The binder covered a mostly helical face of a non-specific lipid-transfer protein from Phaseoleae. That surface was largely uncharged, with small polar residues and glycines set among hydrophobic side chains.

Target sequence: MATMGTRVSLLCIVWVVLGATSTPRAEAVVTCGQVVSNLTPCISYVMYGGTNVPDQCCNGIKNLYGLAQTTPDRQAVCNCIKNAVSGSGINYNPRNLNLAASLPKQCHVNIPYQISPSTDCNSVQ

Starting binder, a 93-residue minibinder: SEFEKRANEVDRLLDEGKFDEADELAEKLVKVAKSKEEVVMLNGYYLYSLFKLGPKYTRKYLDEIKEFIENPSSPEMFLKLMKLVKKIRKEAQ

Predicted structure:
């Protein structure tokens, strides 16, 4: 069962971001372009590591948190990330996935205590 | 911001397949970008447009794509990314 945890790191970012969203925004609509653009500065950290998460990465995570205000928005973000990972053709190793999973805490986004390593975007609340 | 509204139009045009209009607008916007965040926005829209073409093309050009990922706020790198996306669109036809 522990081996399935290695595949959920980018989805863990989505879950933490979505779980911390509590502020209503009447007109926010999240597109996959917006999801990828906000997370693009994170990709180098996820791939290569480093001493610190880039500020632009944390700003993107916080911005995406503010945009994903409804359950449909959060499910859309989940699906956008899965699609982007699939289309990228990059096989992320477990280290990459662990770095991605660490981002919400390092960026000071409110962290749910129970982050699951498995993901079904239809189950994202 | 006015830049963000116009960049969101690039995103919409790319999603709708209106590529010539998207590319023309994006090239104008990157030349007037005032912050790293504004360039990153355009870079991310085109990186996603590239991923939508499928992993076959991203694997073929992986070394170039890594360069764009490493330099997401560089206007020079954005123009190279846009040129690559245009090239791949022709290959995919």
């Amino acid at each position: 069962m522990a081996t399935m945890g290695t595949r959920v790191s980018l989805l863990c970012i989505v879950w933490v971001v979505l779980g911390a969203t509590s502020t209503p925004r009447a007109e926010a609509v999240v597109t996959c372009g917006q999801v990828v653009s906000n997370l693009t500065p994170c990709i180098s950290y996820v791939m290569y590591g480093g001493t610190n998460v880039p500020d632009q990465c944390c700003n993107g995570i916080k911005n995406l948190y503010g945009l994903a205000q409804t359950t449909p928005d959060r499910q859309a973000v989940c699906n956008c990330i899965k699609n982007a990972v699939s289309g990228s053709g990059i096989n992320y190793n477990p280290r990459n996935l662990n770095l991605a999973a660490s981002l919400p805490k390092q960026c000071h986004v409110n962290i749910p205590y129970q982050i699951s390593p498995s993901t079904d975007c239809n189950s994202v609340q | 911001s006015e830049f963000e509204k116009r960049a969101n139009e690039v995103d919409r045009l790319l999603d709708e397949g209106k590529f010539d209009e998207a590319d023309e607008l994006a090239e104008k916007l990157v030349k007037v970008a005032k912050s790293k965040e504004e360039v990153v926005m355009l870079n991310g829209y085109y990186l996603y447009s590239l991923f939508k073409l499928g992993p076959k093309y991203t694997r073929k050009y992986l070394d170039e794509i890594k360069e764009f990922i490493e330099n997401p706020s560089s206007p020079e790198m954005f123009l190279k990314l846009m040129k690559l996306v245009k090239k791949i669109r022709k290959e995919a036809q």

All structures were computed, and every effect came from comparing modelled interfaces rather than from measurement. At the start, binder helix 1 reached target T31, helix 3 ran across target C32 to P41 and over to A84, helix 4 met target G87 to I90, and helix 5 lay against target I43, S44 and Y48. This binder was the initial working design, against which mutants were judged until one replaced it.

The mutant D11S/K36S/K66Y/E70I had much weaker predicted binding. Binder D11 had hydrogen-bonded to target T31, and the shorter serine made no lasting contact. Binder Y66 settled against target Y48, but I70 could not supply the hydrogen bond that E70 had made there. Losing these polar links probably outweighed the new aromatic contact.

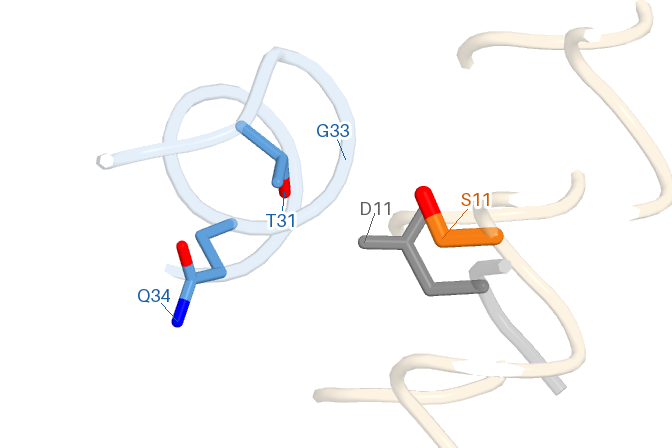
D11S near target T31, G33 and Q34, with the old side chain gray, the new one orange and target residues blue. Dashes in these pictures mark polar contacts in a single prediction; only those that persist from model to model count as bonds in the text.

G44S/F51Y/P55L/E70A was expected to reduce affinity sharply. The model could not place this mutant reliably, so no new contacts could be read. Binder G44 had sat close to target V36, S37 and T40, and F51 against target A84, G87 and S88, where added bulk may have been hard to fit.

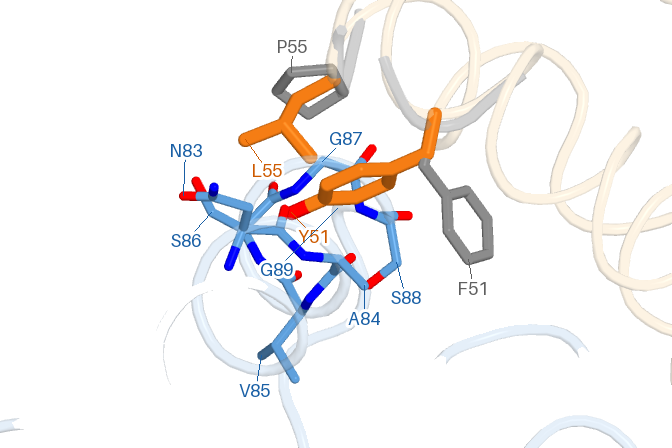
F51Y and P55L overlaid on the earlier pose, by target A84 and G87 to G89.

For V40L/M41K/D63K/I69L, predicted binding was stronger. Binder V40 had touched target P41, and the longer leucine covered T40 as well. Binder L47 gained target V36, while F68 and P72 also closed on target T40, suggesting better nonpolar cover of that helix. Binder L69 kept target I43 but not S44, E70 stopped resting on target Y48, and the new lysines made little or no contact. The edits were carried forward together as the working design.

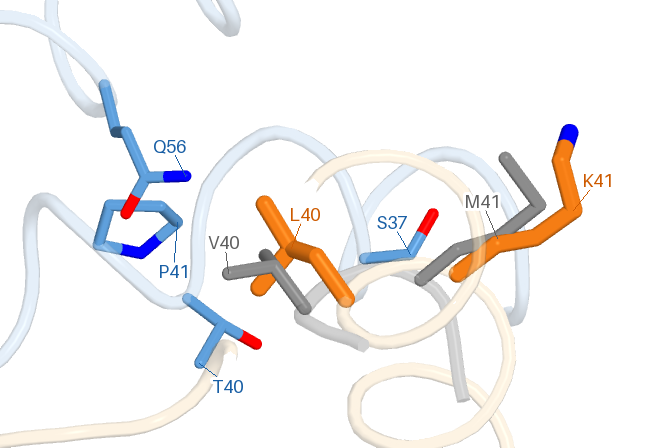
V40L and M41K beside target S37, T40 and P41.

The predicted effect of L40M/G44M/F51Y/T58S was strongly negative, with no dependable binding mode. Methionine may have crowded the gap between binder G44 and the target helix. Serine also lacked the methyl group of binder T58, which had lain against target S88 while hydrogen-bonding to the G87 backbone.

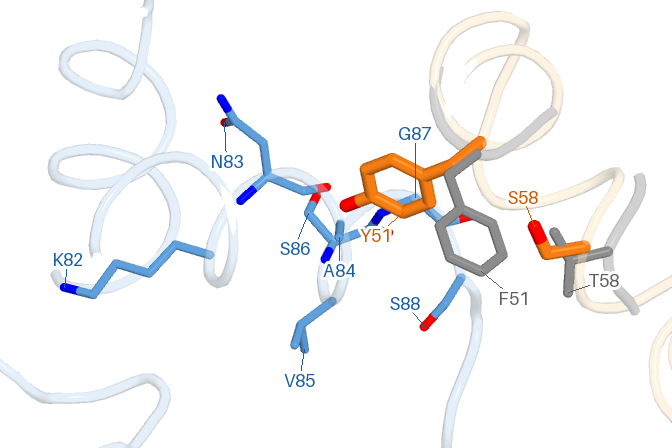
F51Y and T58S overlaid on the earlier pose, near target A84, G87 and S88.

L40M/F51L/P55G/R59K was expected to hurt. Binder M40 kept leucine's contacts, but L51 held only target S88, giving up A84 and G87, and G55 merely grazed the target. New contacts from binder K59 to target G89 and T58 to target I90 apparently did not make up for the missing rings.

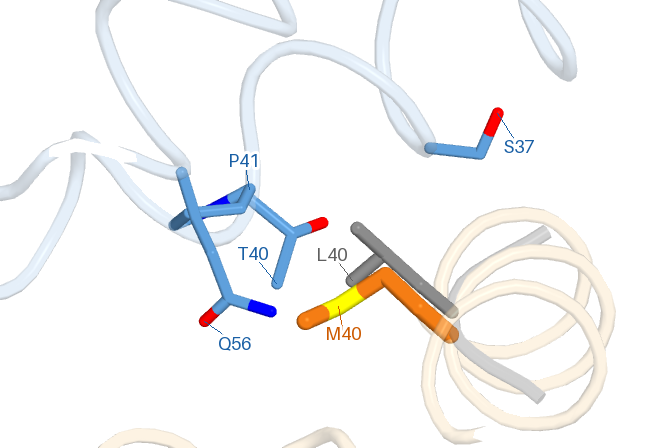
L40M beside target T40 and P41.

D11E/R12K/L62P/S74N was expected to enhance affinity. One methylene longer than aspartate, binder E11 kept the hydrogen bond to target T31, nestled against that residue and also bonded to the G33 backbone. Binder K12 and N74 stayed off the target, and P62 only brushed target Y48. Elsewhere, binder P55 and R59 gained target Y92 and the K41 backbone bonded to target S37, although Y45 lost target Q34. Glutamate's reach was a plausible contributor but was not tested alone. This mutant became the working design.

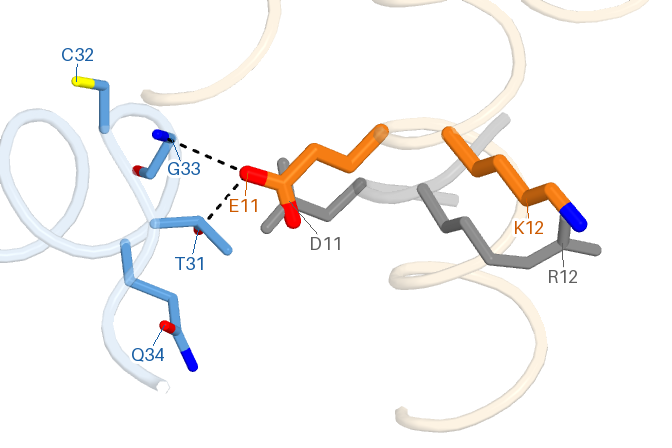
D11E and R12K near target T31 to Q34.

With E11K/F51L/I65T/K66E, predicted binding was far weaker and the placement uncertain. Lysine could not accept hydrogen bonds as binder E11 had. The mutant also removed the F51 ring, which by now reached target I43 too, and the lysine at binder 66 that had lain on target Y48.

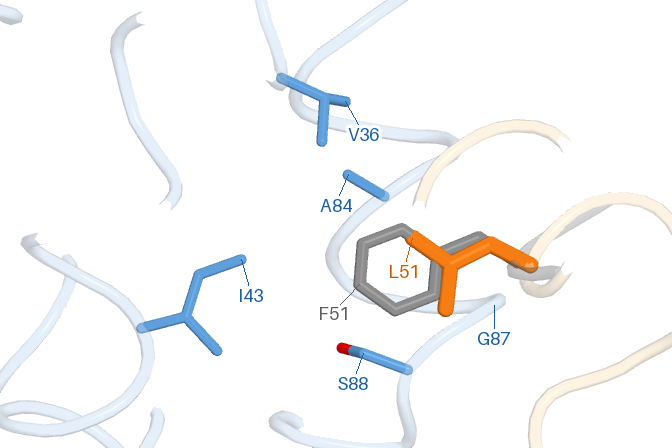
F51L overlaid on the earlier pose, among target I43, A84, G87 and S88.

L40H/P55W/R59F/P62M had a strongly negative predicted effect, and no convincing complex emerged. Binder P55 and R59 had fitted against target G87, S88 and Y92, where large aromatics may have lacked room. Histidine also brought polarity to the contact with target T40 and P41.

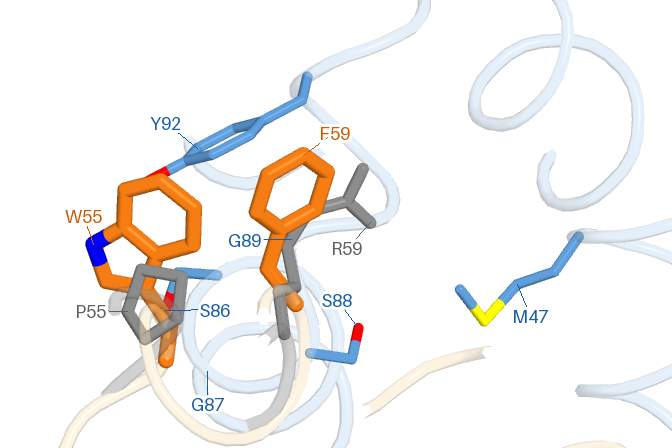
P55W and R59F overlaid on the earlier pose, near target G87, S88 and Y92.

E11N/L40M/Y45M/K66H left predicted binding about unchanged. Binder N11 touched target T31 without hydrogen bonds, M40 held only target T40, M45 skimmed target G33, and H66 stayed on target Y48. Binder Y48 gained target N83, but several other contacts lapsed. The contacts did not explain why so little was lost overall, and the working design stood.

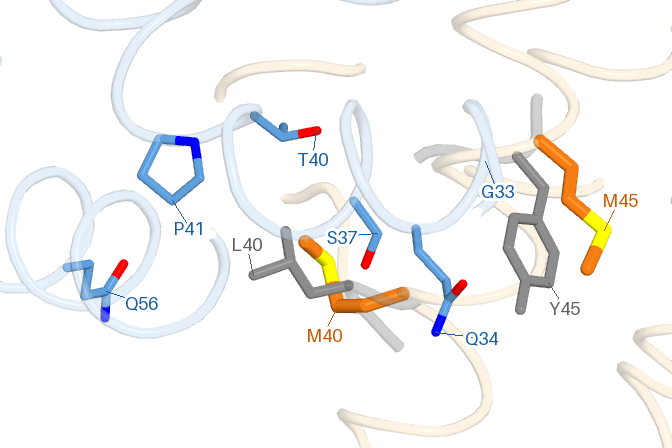
L40M and Y45M along target G33, S37, T40 and P41.

L47Q/P55D/R59E/E70Q was expected to hurt considerably. Binder D55 hydrogen-bonded to target Y92 but left G87, and E59 lost S88 and scarcely reached Y92. Binder Q47 kept target V36 but not T40, and L40 came away from target T40 and P41. Polar replacements seemed a poor trade for close nonpolar contact.

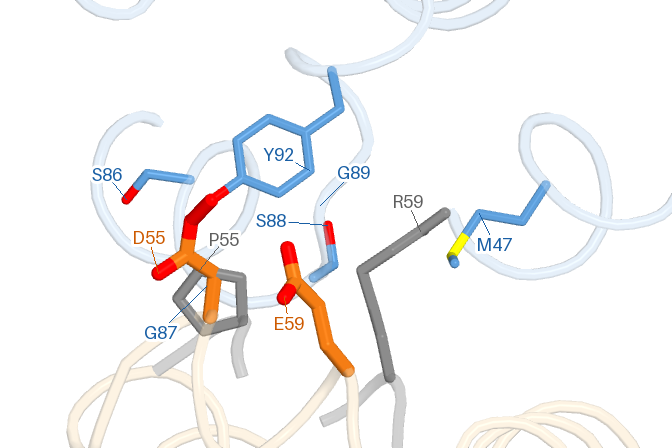
P55D and R59E near target G87, S88 and Y92.

Predicted binding was much weaker for Y48V/F51S/P55I/K66L, which could not be positioned with confidence. Binder Y48 had covered target C32 and V36, and F51 the patch around target A84. Shrinking both probably stripped much of the hydrophobic surface from helix 3.

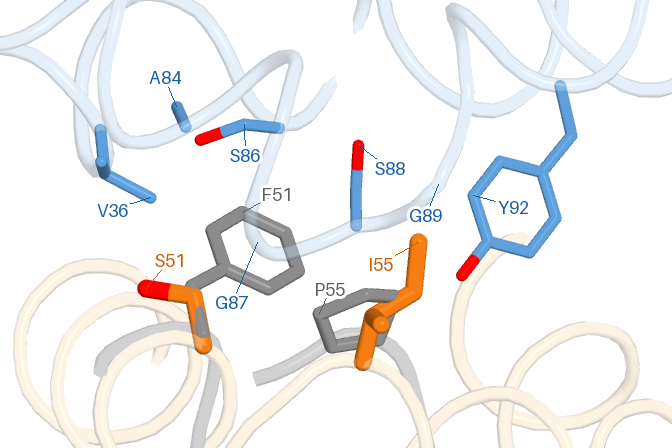
P55I and F51S overlaid on the earlier pose, near target A84, G87, S88 and Y92.

E11Y/L47R/I65F/P72N was expected to lower affinity greatly, and its binding mode was unresolved. Arginine put a charge where binder L47 had met target V36 and T40. The carboxylate of binder E11 and the P72 ring, another partner of target T40, were gone too, so no single cause stood out.

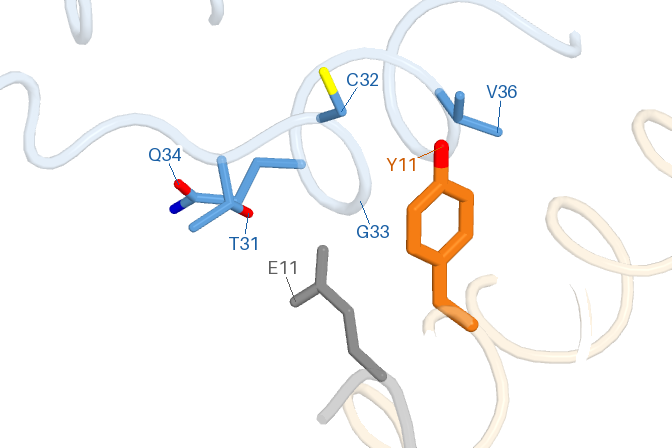
E11Y near target T31 to Q34.

For K41R/Y48P/P55S/L69F, the predicted effect was large and negative. Binder P48 kept target V36 but lost C32, and proline may have distorted helix 3. The backbone bond from binder 41 to target S37 disappeared, and S55 lost target Y92. Binder F69 kept target I43 but traded S44 and Y48 for T40.

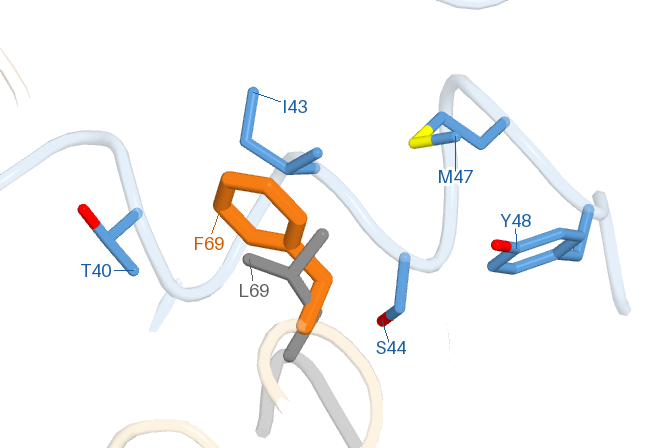
L69F among target T40, I43, S44 and Y48.

Y48V/K66A/E70Y/P72G was expected to reduce affinity. Binder V48 still touched target C32 and V36, and Y70 spread over target I43, S44, M47 and Y48, hydrogen-bonding to the last. However, binder A66 and G72 lost target Y48 and T40 respectively, and L47, F51 and P55 each shed a partner. One well-connected tyrosine apparently could not offset loosening elsewhere.

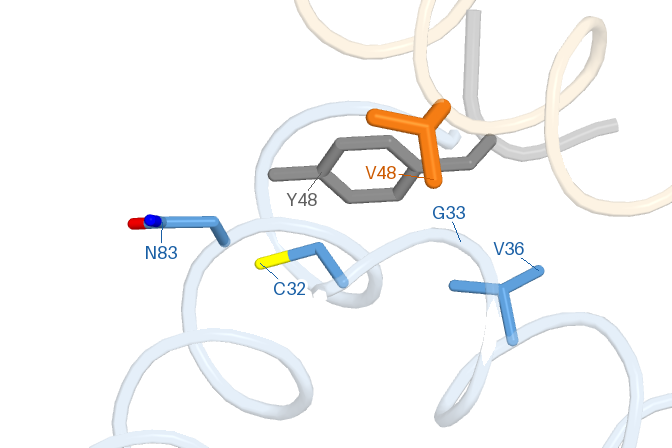
Y48V near target C32 and V36.

L40M/L47I/Y48L/P55H gave far weaker predicted binding. Binder L48 kept tyrosine's partners, but M40 and I47 both lost target T40, and M40 lost P41 too. Binder H55 shifted from target G87 to G89 while keeping Y92, and T58 and R59 let go of target S88 and Y92 respectively. Staying hydrophobic in helix 3 was not enough here, suggesting that shape also mattered.

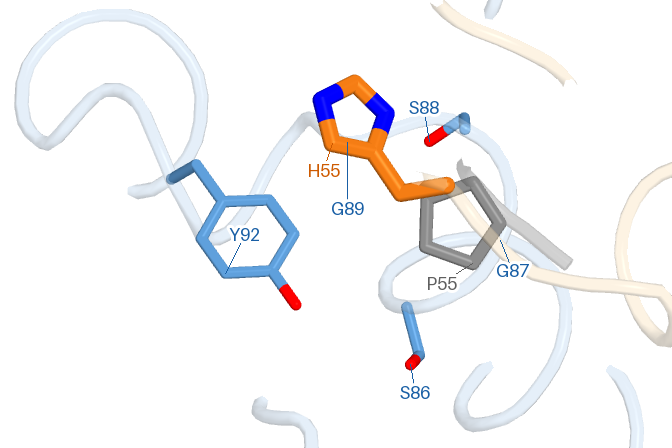
P55H near target G87, G89 and Y92.

The predicted effect of E11N/F51Y/P55A/R59H was negative. Binder N11 bonded to target T31 but not G33, Y51 lost target I43, and A55 and H59 kept Y92 while releasing G87 and S88. Since E11N had also appeared in a neutral mutant, the thinner contact around target G87 and S88 was the likelier cause.

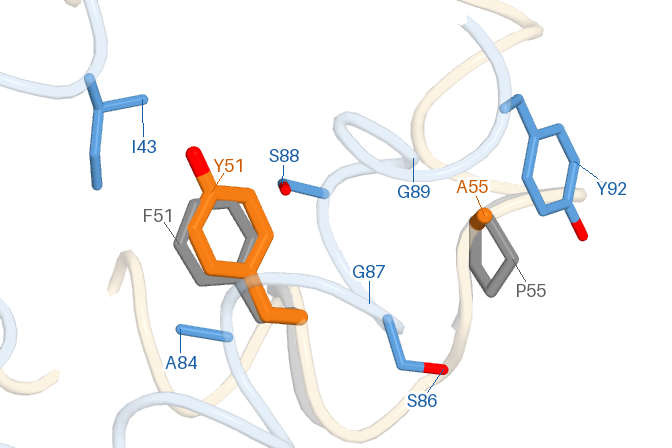
F51Y and P55A near target I43, A84, G87, S88 and Y92.

E11Y/L40E/L47M/K66L was expected to hurt badly. The binder shifted on the target, Y11 lost glutamate's hydrogen bonds, and E40, M47 and L66 had no stable contacts. A carboxylate facing target T40 and P41 would be costly to bury, which may have encouraged the shift.

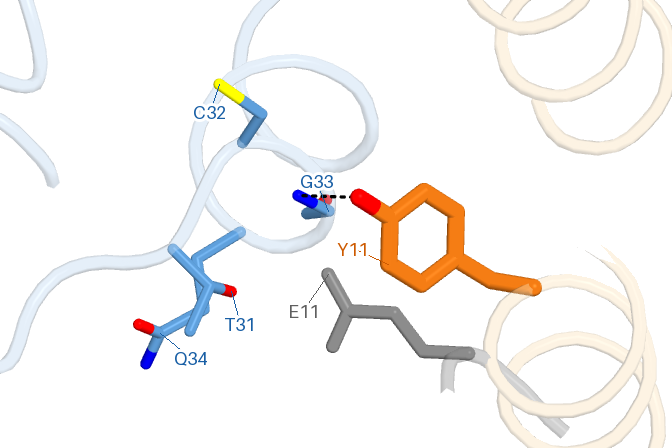
E11Y beside target T31, C32 and G33.

The best design overall combined V40L/M41K/D63K/I69L with D11E/R12K/L62P/S74N. Its predicted binding was much stronger than that of the starting binder, and its interface was modelled with confidence.

Final sequence: SEFEKRANEVEKLLDEGKFDEADELAEKLVKVAKSKEEVLKLNGYYLYSLFKLGPKYTRKYPKEIKEFLENPSNPEMFLKLMKLVKKIRKEAQ

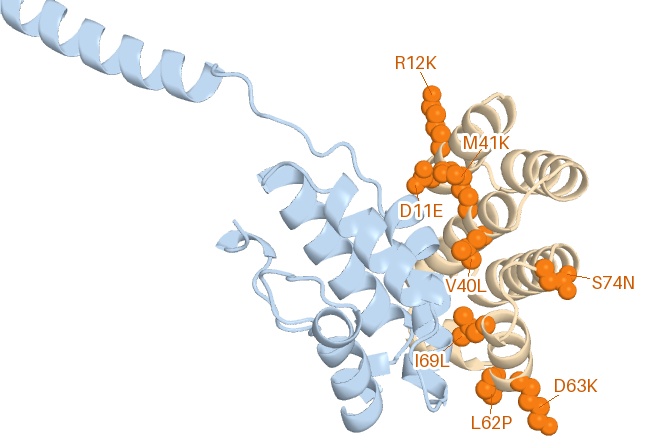
The final complex, with the target pale blue, the binder pale orange and side chains changed from the start as orange spheres.

Although edits were only tested in groups, the predictions favored close nonpolar cover of target V36, T40 and P41, supplied by binder L40, L47, F68 and P72. They favored aromatics at binder 48, over target C32 and V36, and at 51, where phenylalanine spanned target I43, A84, G87 and S88. Around target G87, S88 and Y92, the preferred set was a compact proline at binder 55, a hydrogen-bonding threonine at 58 and a long arginine at 59. Binder L69 and K66 covered the region from target I43 to Y48. At the edge, glutamate at binder 11 reached target T31 and the G33 backbone, though asparagine was tolerated in one combination.

The predictions disfavored mutants that enlarged binder G44, put polar or charged side chains at 40 or 47, or replaced Y48, F51 or P55. They also disfavored winning a new hydrogen bond at the expense of existing packing.